The target is pyruvate synthase, or possibly one domain of it: MIEIRIHGRGGQGAVTSSKLAGLAASIEGKYGQGLPFYGFERRGAPVEVYLRFDERPILVSSRVYEPDGIIVLDPILAELEGVVAQGLREGGFAVLNTLKDPGEIGYAGRLSRVAAVDATGIALKTLGQPITNTAILGAFARATDVVKLSSLEEAVRQILPGRFHGANIEALRTAYDETRVREM

The starting minibinder is: MFYIFFILDILQDKVDNGDELPSKAIFDRVLKNLKAQLDYLKKNYSSLSKEEREEFEYYAKAYKKLDKNR

Backbone model:
Amino acid sequence: MIEIRIHGRGGQGAVTSSKLAGLAASIEGKYGQGLPFYGFERRGAPVEVYLRFDERPILVSSRVYEPDGIIVLDPILAELEGVVAQGLREGGFAVLNTLKDPGEIGYAGRLSRVAAVDATGIALKTLGQPITNTAILGAFARATDVVKLSSLEEAVRQILPGRFHGANIEALRTAYDETRVREM
Amino acid sequence: MFYIFFILDILQDKVDNGDELPSKAIFDRVLKNLKAQLDYLKKNYSSLSKEEREEFEYYAKAYKKLDKNR
Repeated sequence: MIEIRIHGRGGQGAVTSSKLAGLAASIEGKYGQGLPFYGFERRGAPVEVYLRFDERPILVSSRVYEPDGIIVLDPILAELEGVVAQGLREGGFAVLNTLKDPGEIGYAGRLSRVAAVDATGIALKTLGQPITNTAILGAFARATDVVKLSSLEEAVRQILPGRFHGANIEALRTAYDETRVREM
Repeated sequence: MFYIFFILDILQDKVDNGDELPSKAIFDRVLKNLKAQLDYLKKNYSSLSKEEREEFEYYAKAYKKLDKNR
């Protein structure tokens, strides 16, 4: 079982990221779970979503306090080790929306893998909006191969309205290609 | 709580509206996977919270409806 915590802000689409990743896992014959946690239900407030993936059906439904990895949608949150890296296991992974190189991340030294992508820039170019939920999953696929890029593309076709398919698939592919990964 | 069951609602909406479904191979794999997850929750029903039992019961019905219609 792989346990992941997604960090974002209200309006960045963290729940949608979990749905896309969960369906991508199911398309591959894996089992996924997404569990949103709302501390405050205000736009712009920090949001957490918990993901689990396994080769077997999942029974656990608790919050993820000690994640194997994190996915961070917001570039300001990516700088806040006390928020996003709390309980993150040594040797775990981080997938970050940031302009920084993976080695410039203050908590990178504890991790086996750090992936950095300008998901905001990609979202602006492809979608016309700074909504990073799809682009960050391209980075996730590149960094971890927990779910494949092709499965995420199919998940986009099934979950998002048809008029958004082309731009979101471009965002996935661009992020997959542009993600910088540091392995330790 | 998402045991990926939200896709049952999405697929049912596609059937109801005549929207494009996934390929038969993907559709069958996803349904098989969702059924296996539902069957596992059913086997472990006594371990579920009240909220989890309610979610299970809703999606077990949603699965049967969608499976009947394919």

All structures and binding outcomes here are predictions from computer models, not measurements.

## Candidate 1

Suppose the binder has phenylalanine in place of Gln37. Is that a predicted upgrade for binding? No, a large downgrade. Gln37, in the second helix, packs on target Pro57 and Ile58 and hydrogen-bonds to the Ile58 backbone. Phenylalanine cannot make that bond and may be too bulky, though the candidate yields no reliable pose to check.

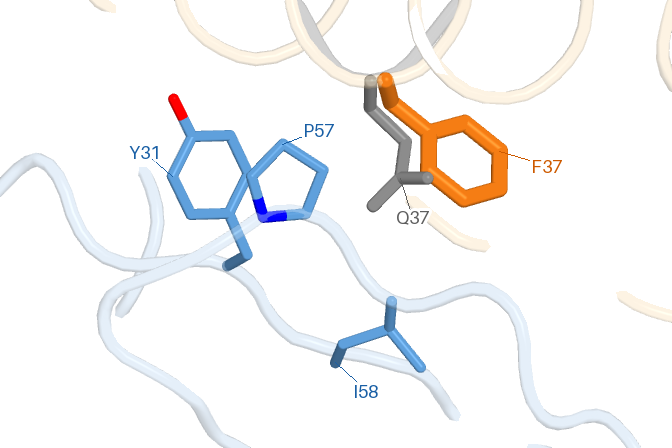
Phenylalanine (orange) in place of Gln37 (gray), overlaid on the earlier pose beside target Tyr31, Pro57 and Ile58 (blue). Dashes in these pictures mark polar contacts in a single prediction; the text follows the consensus of the predictions, so the two can differ.

## Candidate 2

Up, down or flat: where does predicted binding go with leucine in place of Ile10? Up. This first-helix position shifts from target Ile159 to Gln158, while binder Val30 moves from target Leu23 to Ser26. Leucine's different branching may fit better. The substitution is carried forward.

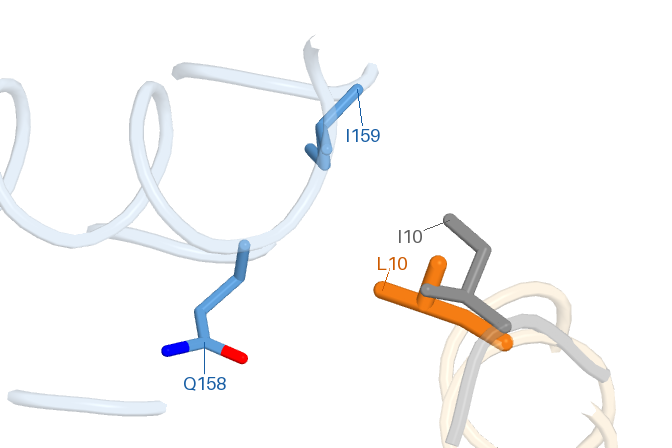
Leucine in place of Ile10, with target Gln158 and Ile159.

## Candidate 3

Is serine in place of Leu21 expected to enhance or reduce affinity? To reduce it sharply. No dependable pose emerges. This loop leucine only grazes target Gln158, so its contacts do not explain the loss; it may support the binder's own fold.

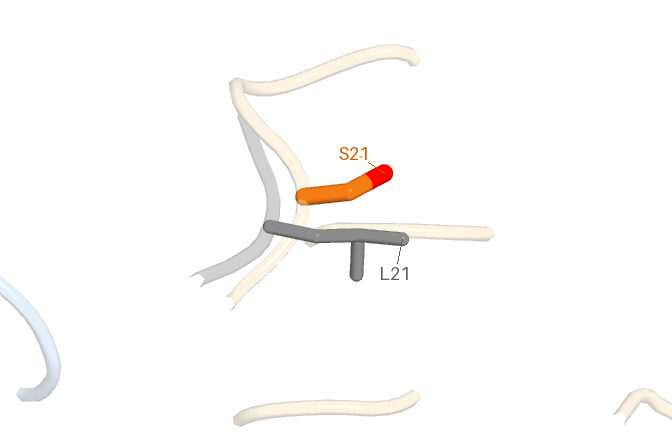
Serine in place of Leu21, with no target residue near enough to draw.

## Candidate 4

Are glutamines in place of Asn33 and Glu52 predicted to be enhancing, neutral or detrimental? Detrimental. Binder position 52 keeps its hydrogen bond to target Ser61. The longer side chain at 33 trades bonds to target Ser26 and the Lys30 backbone for bonds to Tyr31 and the Gly29 backbone. Losing Ser26 may matter, but so may the lost charge at 52.

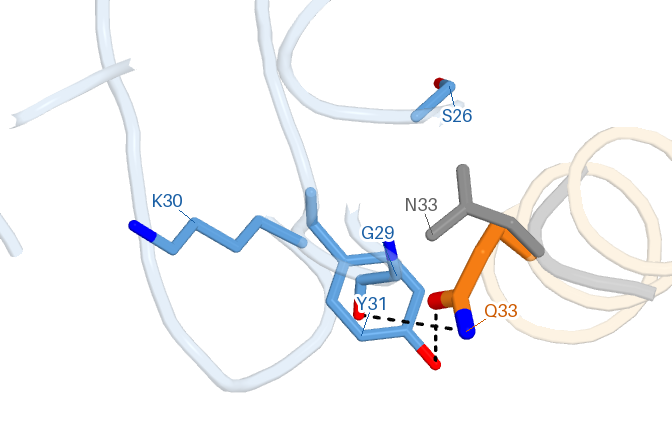
Glutamine in place of Asn33, with target Ser26, Gly29, Lys30 and Tyr31.

## Candidate 5

Do tyrosine in place of Phe2 and glutamate in place of Ile7 cost any predicted binding? Yes, a great deal, and the pose becomes uncertain. Beforehand, Phe2 rests on target Ser61 and Ile7 on target Leu23. A charge against that leucine is a plausible culprit, though neither substitution is tested alone.

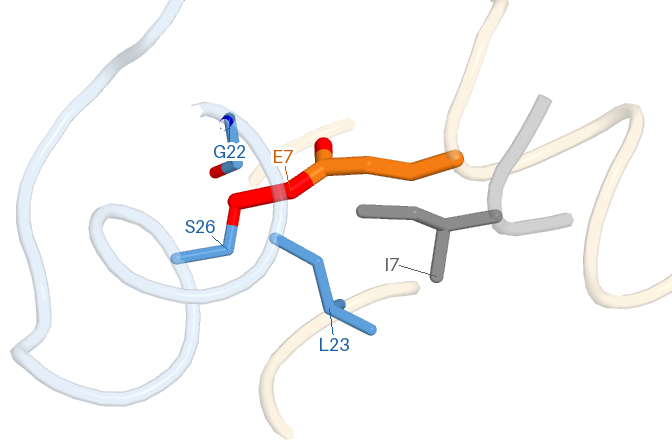
Glutamate in place of Ile7, with target Gly22, Leu23 and Ser26.

## Candidate 6

Does glutamate in place of Phe6 weaken or strengthen the modelled grip? It weakens it greatly. The first-helix ring packs on target Lys19 and Ile159. Glutamate gives up that packing for a salt bridge to Lys19, which apparently cannot replace a broad nonpolar surface.

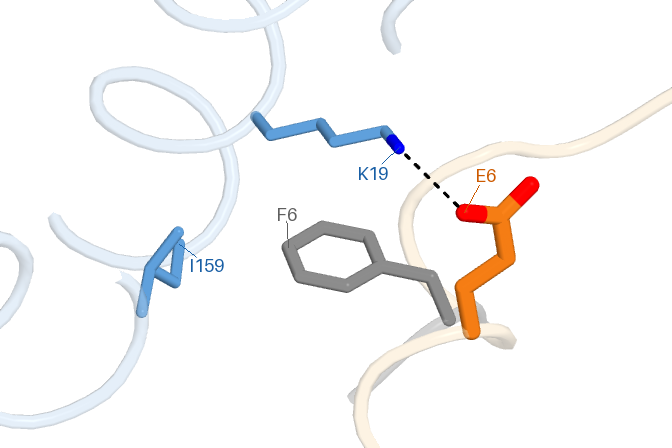
Glutamate in place of Phe6, with target Lys19 and Ile159.

## Candidate 7

Would isoleucine in place of Phe2, with lysine in place of Leu48, be a predicted upgrade? No, a steep downgrade, with no trustworthy pose. The original loop residues touch target Ser61 and, faintly, Leu59, respectively. Such modest contacts leave the loss unexplained.

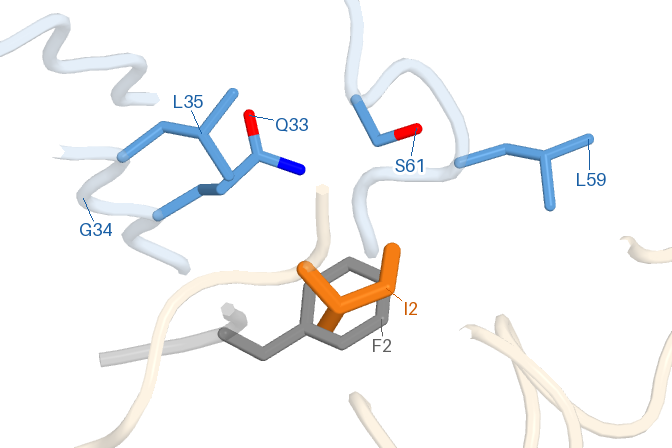
Isoleucine in place of Phe2, overlaid on the earlier pose beside target Gln33, Gly34, Leu35, Leu59 and Ser61.

## Candidate 8

With leucine in place of Met1 and phenylalanine in place of Leu21, is predicted binding up, down or flat? Down. Binder position 1 still just brushes target Gly34 and Leu35. The new ring packs on target Gln158, but binder Lys14 loses its packing and backbone hydrogen bond there, perhaps crowded out.

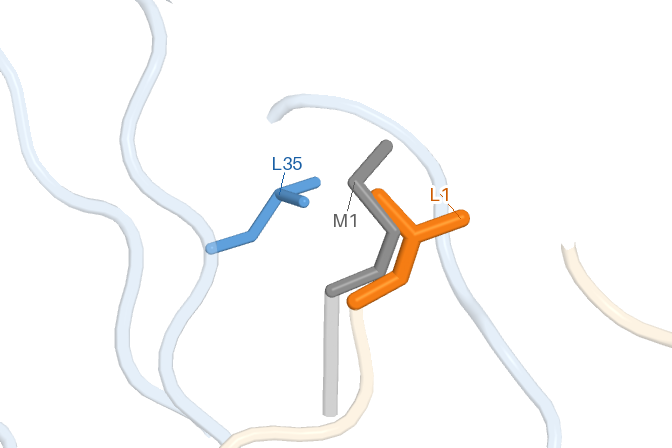
Leucine in place of Met1, with target Leu35.

## Candidate 9

Should we expect valine in place of Leu21 and leucine in place of Ile26 to enhance or reduce affinity? To reduce it. Valine stays marginal to the interface, while binder Leu26 keeps target Glu154 and adds Ile27. However, binder Leu10 and Val30 lose the target contacts they gained in candidate 2, which may outweigh the addition.

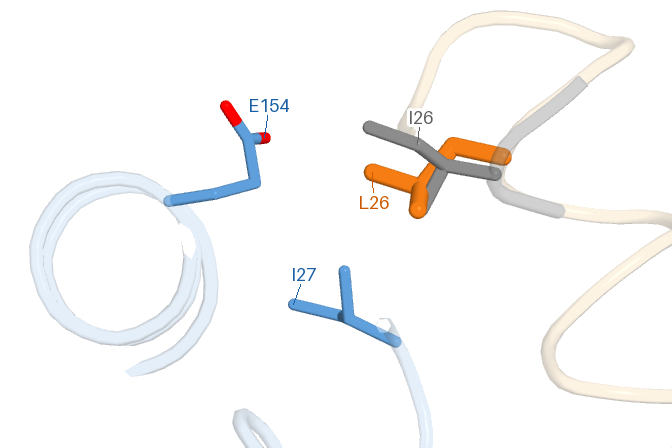
Leucine in place of Ile26, with target Ile27 and Glu154.

## Candidate 10

How would you classify the predicted effect of threonine in place of Asn33 and glycine in place of Ala36: enhancing, neutral or detrimental? Enhancing. Threonine loses the bond to the target's Lys30 backbone but keeps the one to Ser26, and packs on Gly29 and Tyr31. Glycine largely gives up alanine's contact with target Tyr31. Compact residues may seat the second helix better, though the credit cannot be divided. Both join Leu10 in the best design so far.

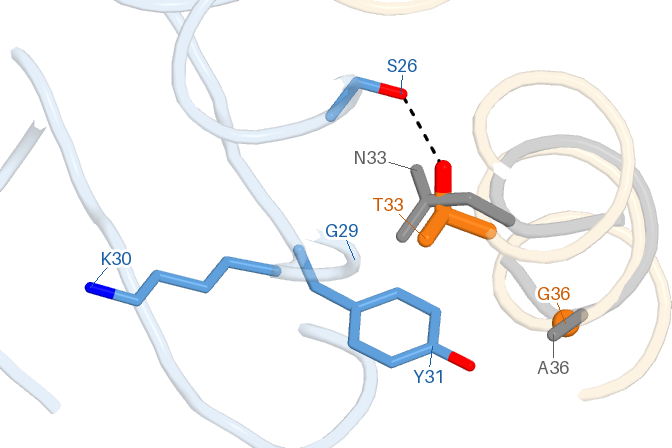
Threonine in place of Asn33 and glycine in place of Ala36, with target Ser26, Gly29, Lys30 and Tyr31.

## Candidate 11

Is there a predicted cost to tyrosine in place of Phe6 and alanine in place of Gln37? Yes, binding is lost. Tyrosine stays on target Lys19 and hydrogen-bonds to the Lys19 and Leu23 backbones, but leaves Ile159. Alanine is too short to keep glutamine's packing or its bond to target Ile58. Either could be responsible.

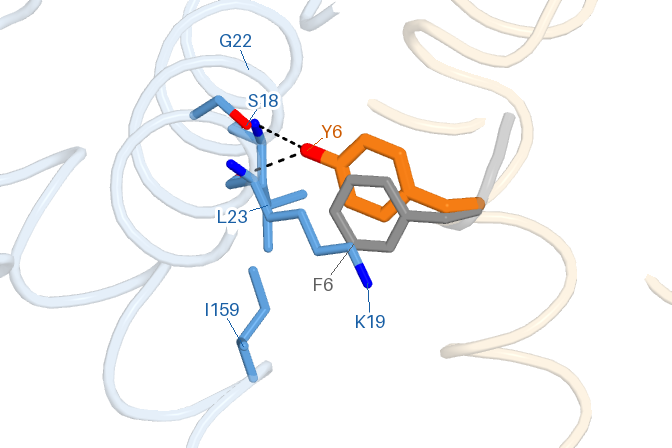
Tyrosine in place of Phe6, with target Ser18, Lys19, Gly22, Leu23 and Ile159.

## Candidate 12

Is valine in place of Phe6 predicted to loosen or tighten the grip? To loosen it severely. Valine scarcely reaches target Lys19 and misses Ile159, and binder Leu10 slips off target Gln158. Being hydrophobic seems insufficient here without the ring's reach.

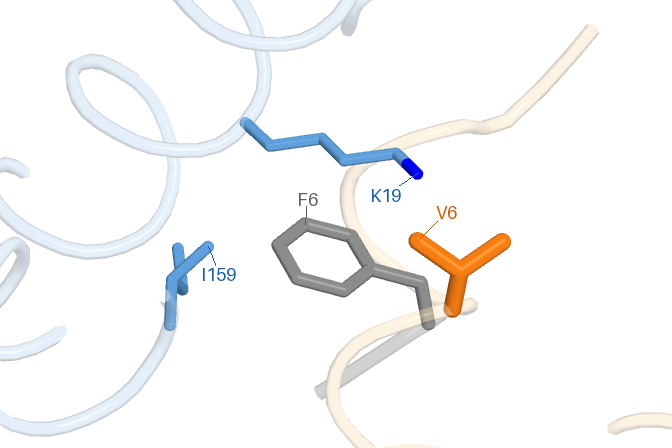
Valine in place of Phe6, with target Lys19 and Ile159.

## Candidate 13

Suppose we put valine in place of Gln37. Does the model see an upgrade? No, a downgrade. Valine keeps target Tyr31 but loses Pro57, Ile58 and the backbone hydrogen bond. Binder Tyr40 also leaves target Ile58, and binder Glu52 loses its bond to target Ser61. Glutamine's length and amide appear to anchor this region.

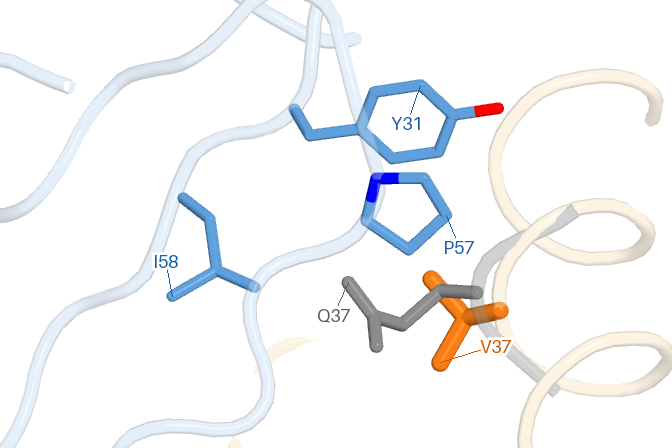
Valine in place of Gln37, with target Tyr31, Pro57 and Ile58.

## Candidate 14

Up, down or flat: what is predicted for arginine in place of Ile4 and isoleucine in place of Leu21? Down. Ile4 lies against target Gly22 and Gly32, where the absence of side chains allows close packing. Arginine instead reaches target Gln33 and bonds to the Ile58 backbone, possibly a poor trade. Binder position 21 still hardly touches the target, but may share the blame.

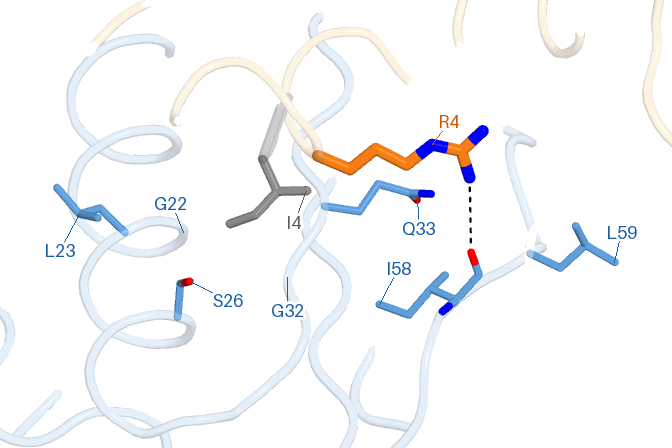
Arginine in place of Ile4, with target Gly22, Leu23, Ser26, Gly32, Gln33, Ile58 and Leu59.

## Candidate 15

Are phenylalanines in place of Gln37 and Leu41 expected to raise or lower affinity? To lower it drastically, leaving no credible pose. Leu41 only skims target Ile58 and Leu59, whereas Gln37 supplies a backbone hydrogen bond. As in candidate 1, the ring at 37 may be enough to cause the loss.

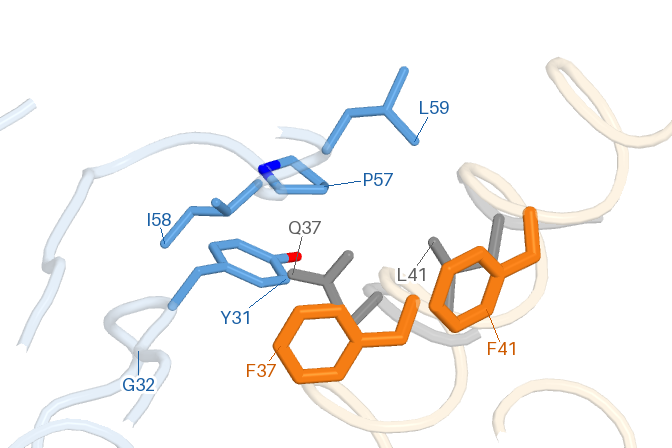
Phenylalanines in place of Gln37 and Leu41, overlaid on the earlier pose beside target Tyr31, Gly32, Pro57, Ile58 and Leu59.

## Candidate 16

Classify the predicted effect of glycine in place of Ile4 and tyrosine in place of Phe6: enhancing, neutral or detrimental? Detrimental. Glycine loses target Gly22, barely meets Gly32 and may destabilize the first helix. Tyrosine again gains backbone bonds but loses target Ile159. Their separate effects are unknown.

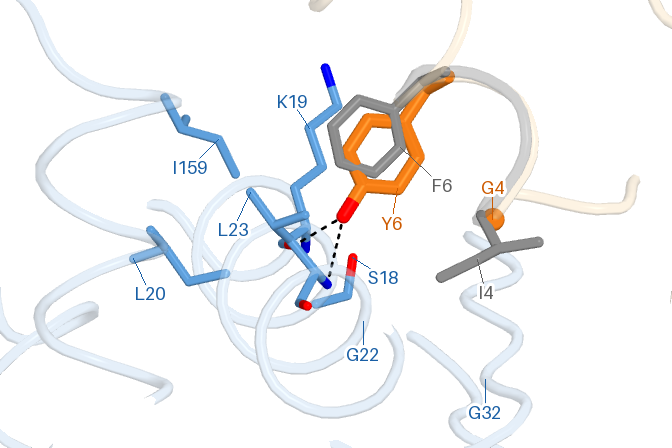
Glycine in place of Ile4 and tyrosine in place of Phe6, with target Ser18, Lys19, Leu20, Gly22, Leu23, Gly32 and Ile159.

## Candidate 17

Do valine in place of Phe6 and glutamate in place of Asn44 cost anything in computed binding? Yes, heavily. Glutamate packs on target Leu59 as asparagine does, while valine forfeits the ring's packing on target Lys19 and Ile159. Candidate 12 suggests that valine alone could account for this.

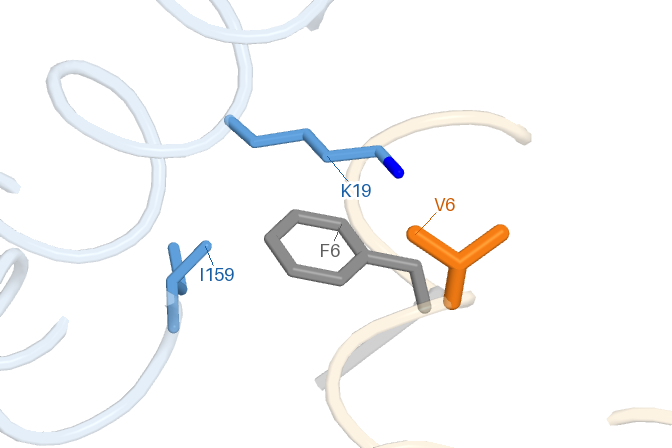
Valine in place of Phe6, with target Lys19 and Ile159.

## Candidate 18

Does arginine in place of Phe2 weaken or strengthen the predicted grip? Neither; it is essentially unchanged. Phe2 now only grazes target Gln33, Gly34 and Ile58. Arginine packs on target Leu35 and Ser61, while binder Tyr3 trades target Gly34 and Pro36 for Ile58. Gains and losses may cancel, and the substitution is not kept.

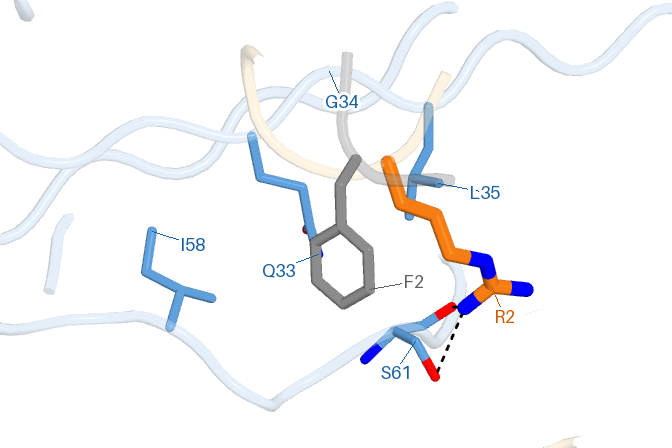
Arginine in place of Phe2, with target Gln33, Gly34, Leu35, Ile58 and Ser61.

## What the predictions favor

The best design overall is candidate 10, with Leu10, Thr33 and Gly36, and it is predicted to bind far better than the start: MFYIFFILDLLQDKVDNGDELPSKAIFDRVLKTLKGQLDYLKKNYSSLSKEEREEFEYYAKAYKKLDKNR

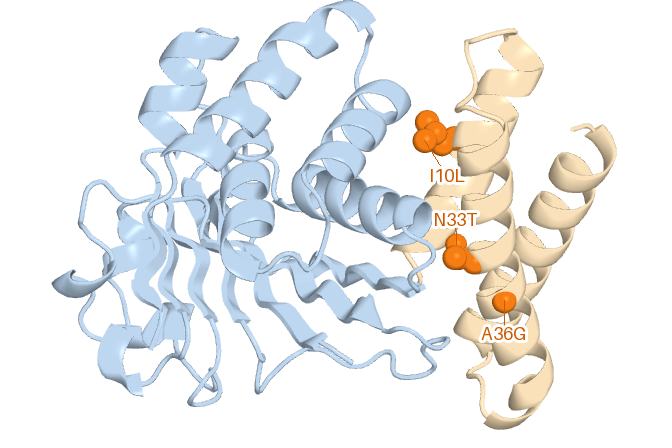
The final complex, with the target pale blue, the binder pale orange and the changed side chains as orange spheres.

On the binder's first helix, the predictions favor nonpolar packing: phenylalanine at 6 against target Lys19 and Ile159, leucine at 10 against Gln158 and, on evidence from paired substitutions, isoleucines at 4 and 7 against Gly22, Gly32 and Leu23. On the second helix, they favor glutamine at 37, bonded to the target's Ile58 backbone, and the compact pair of Thr33 and Gly36, which preserves the bond to target Ser26. Binder Tyr3, Lys14, Arg29, Tyr40 and others also contribute contacts but are never varied.

The predictions argue against small or charged residues at 6, nonpolar replacements at 37, and disturbing Leu21, despite its slight contact with the target. A new salt bridge or hydrogen bond appears to be poor compensation for lost packing.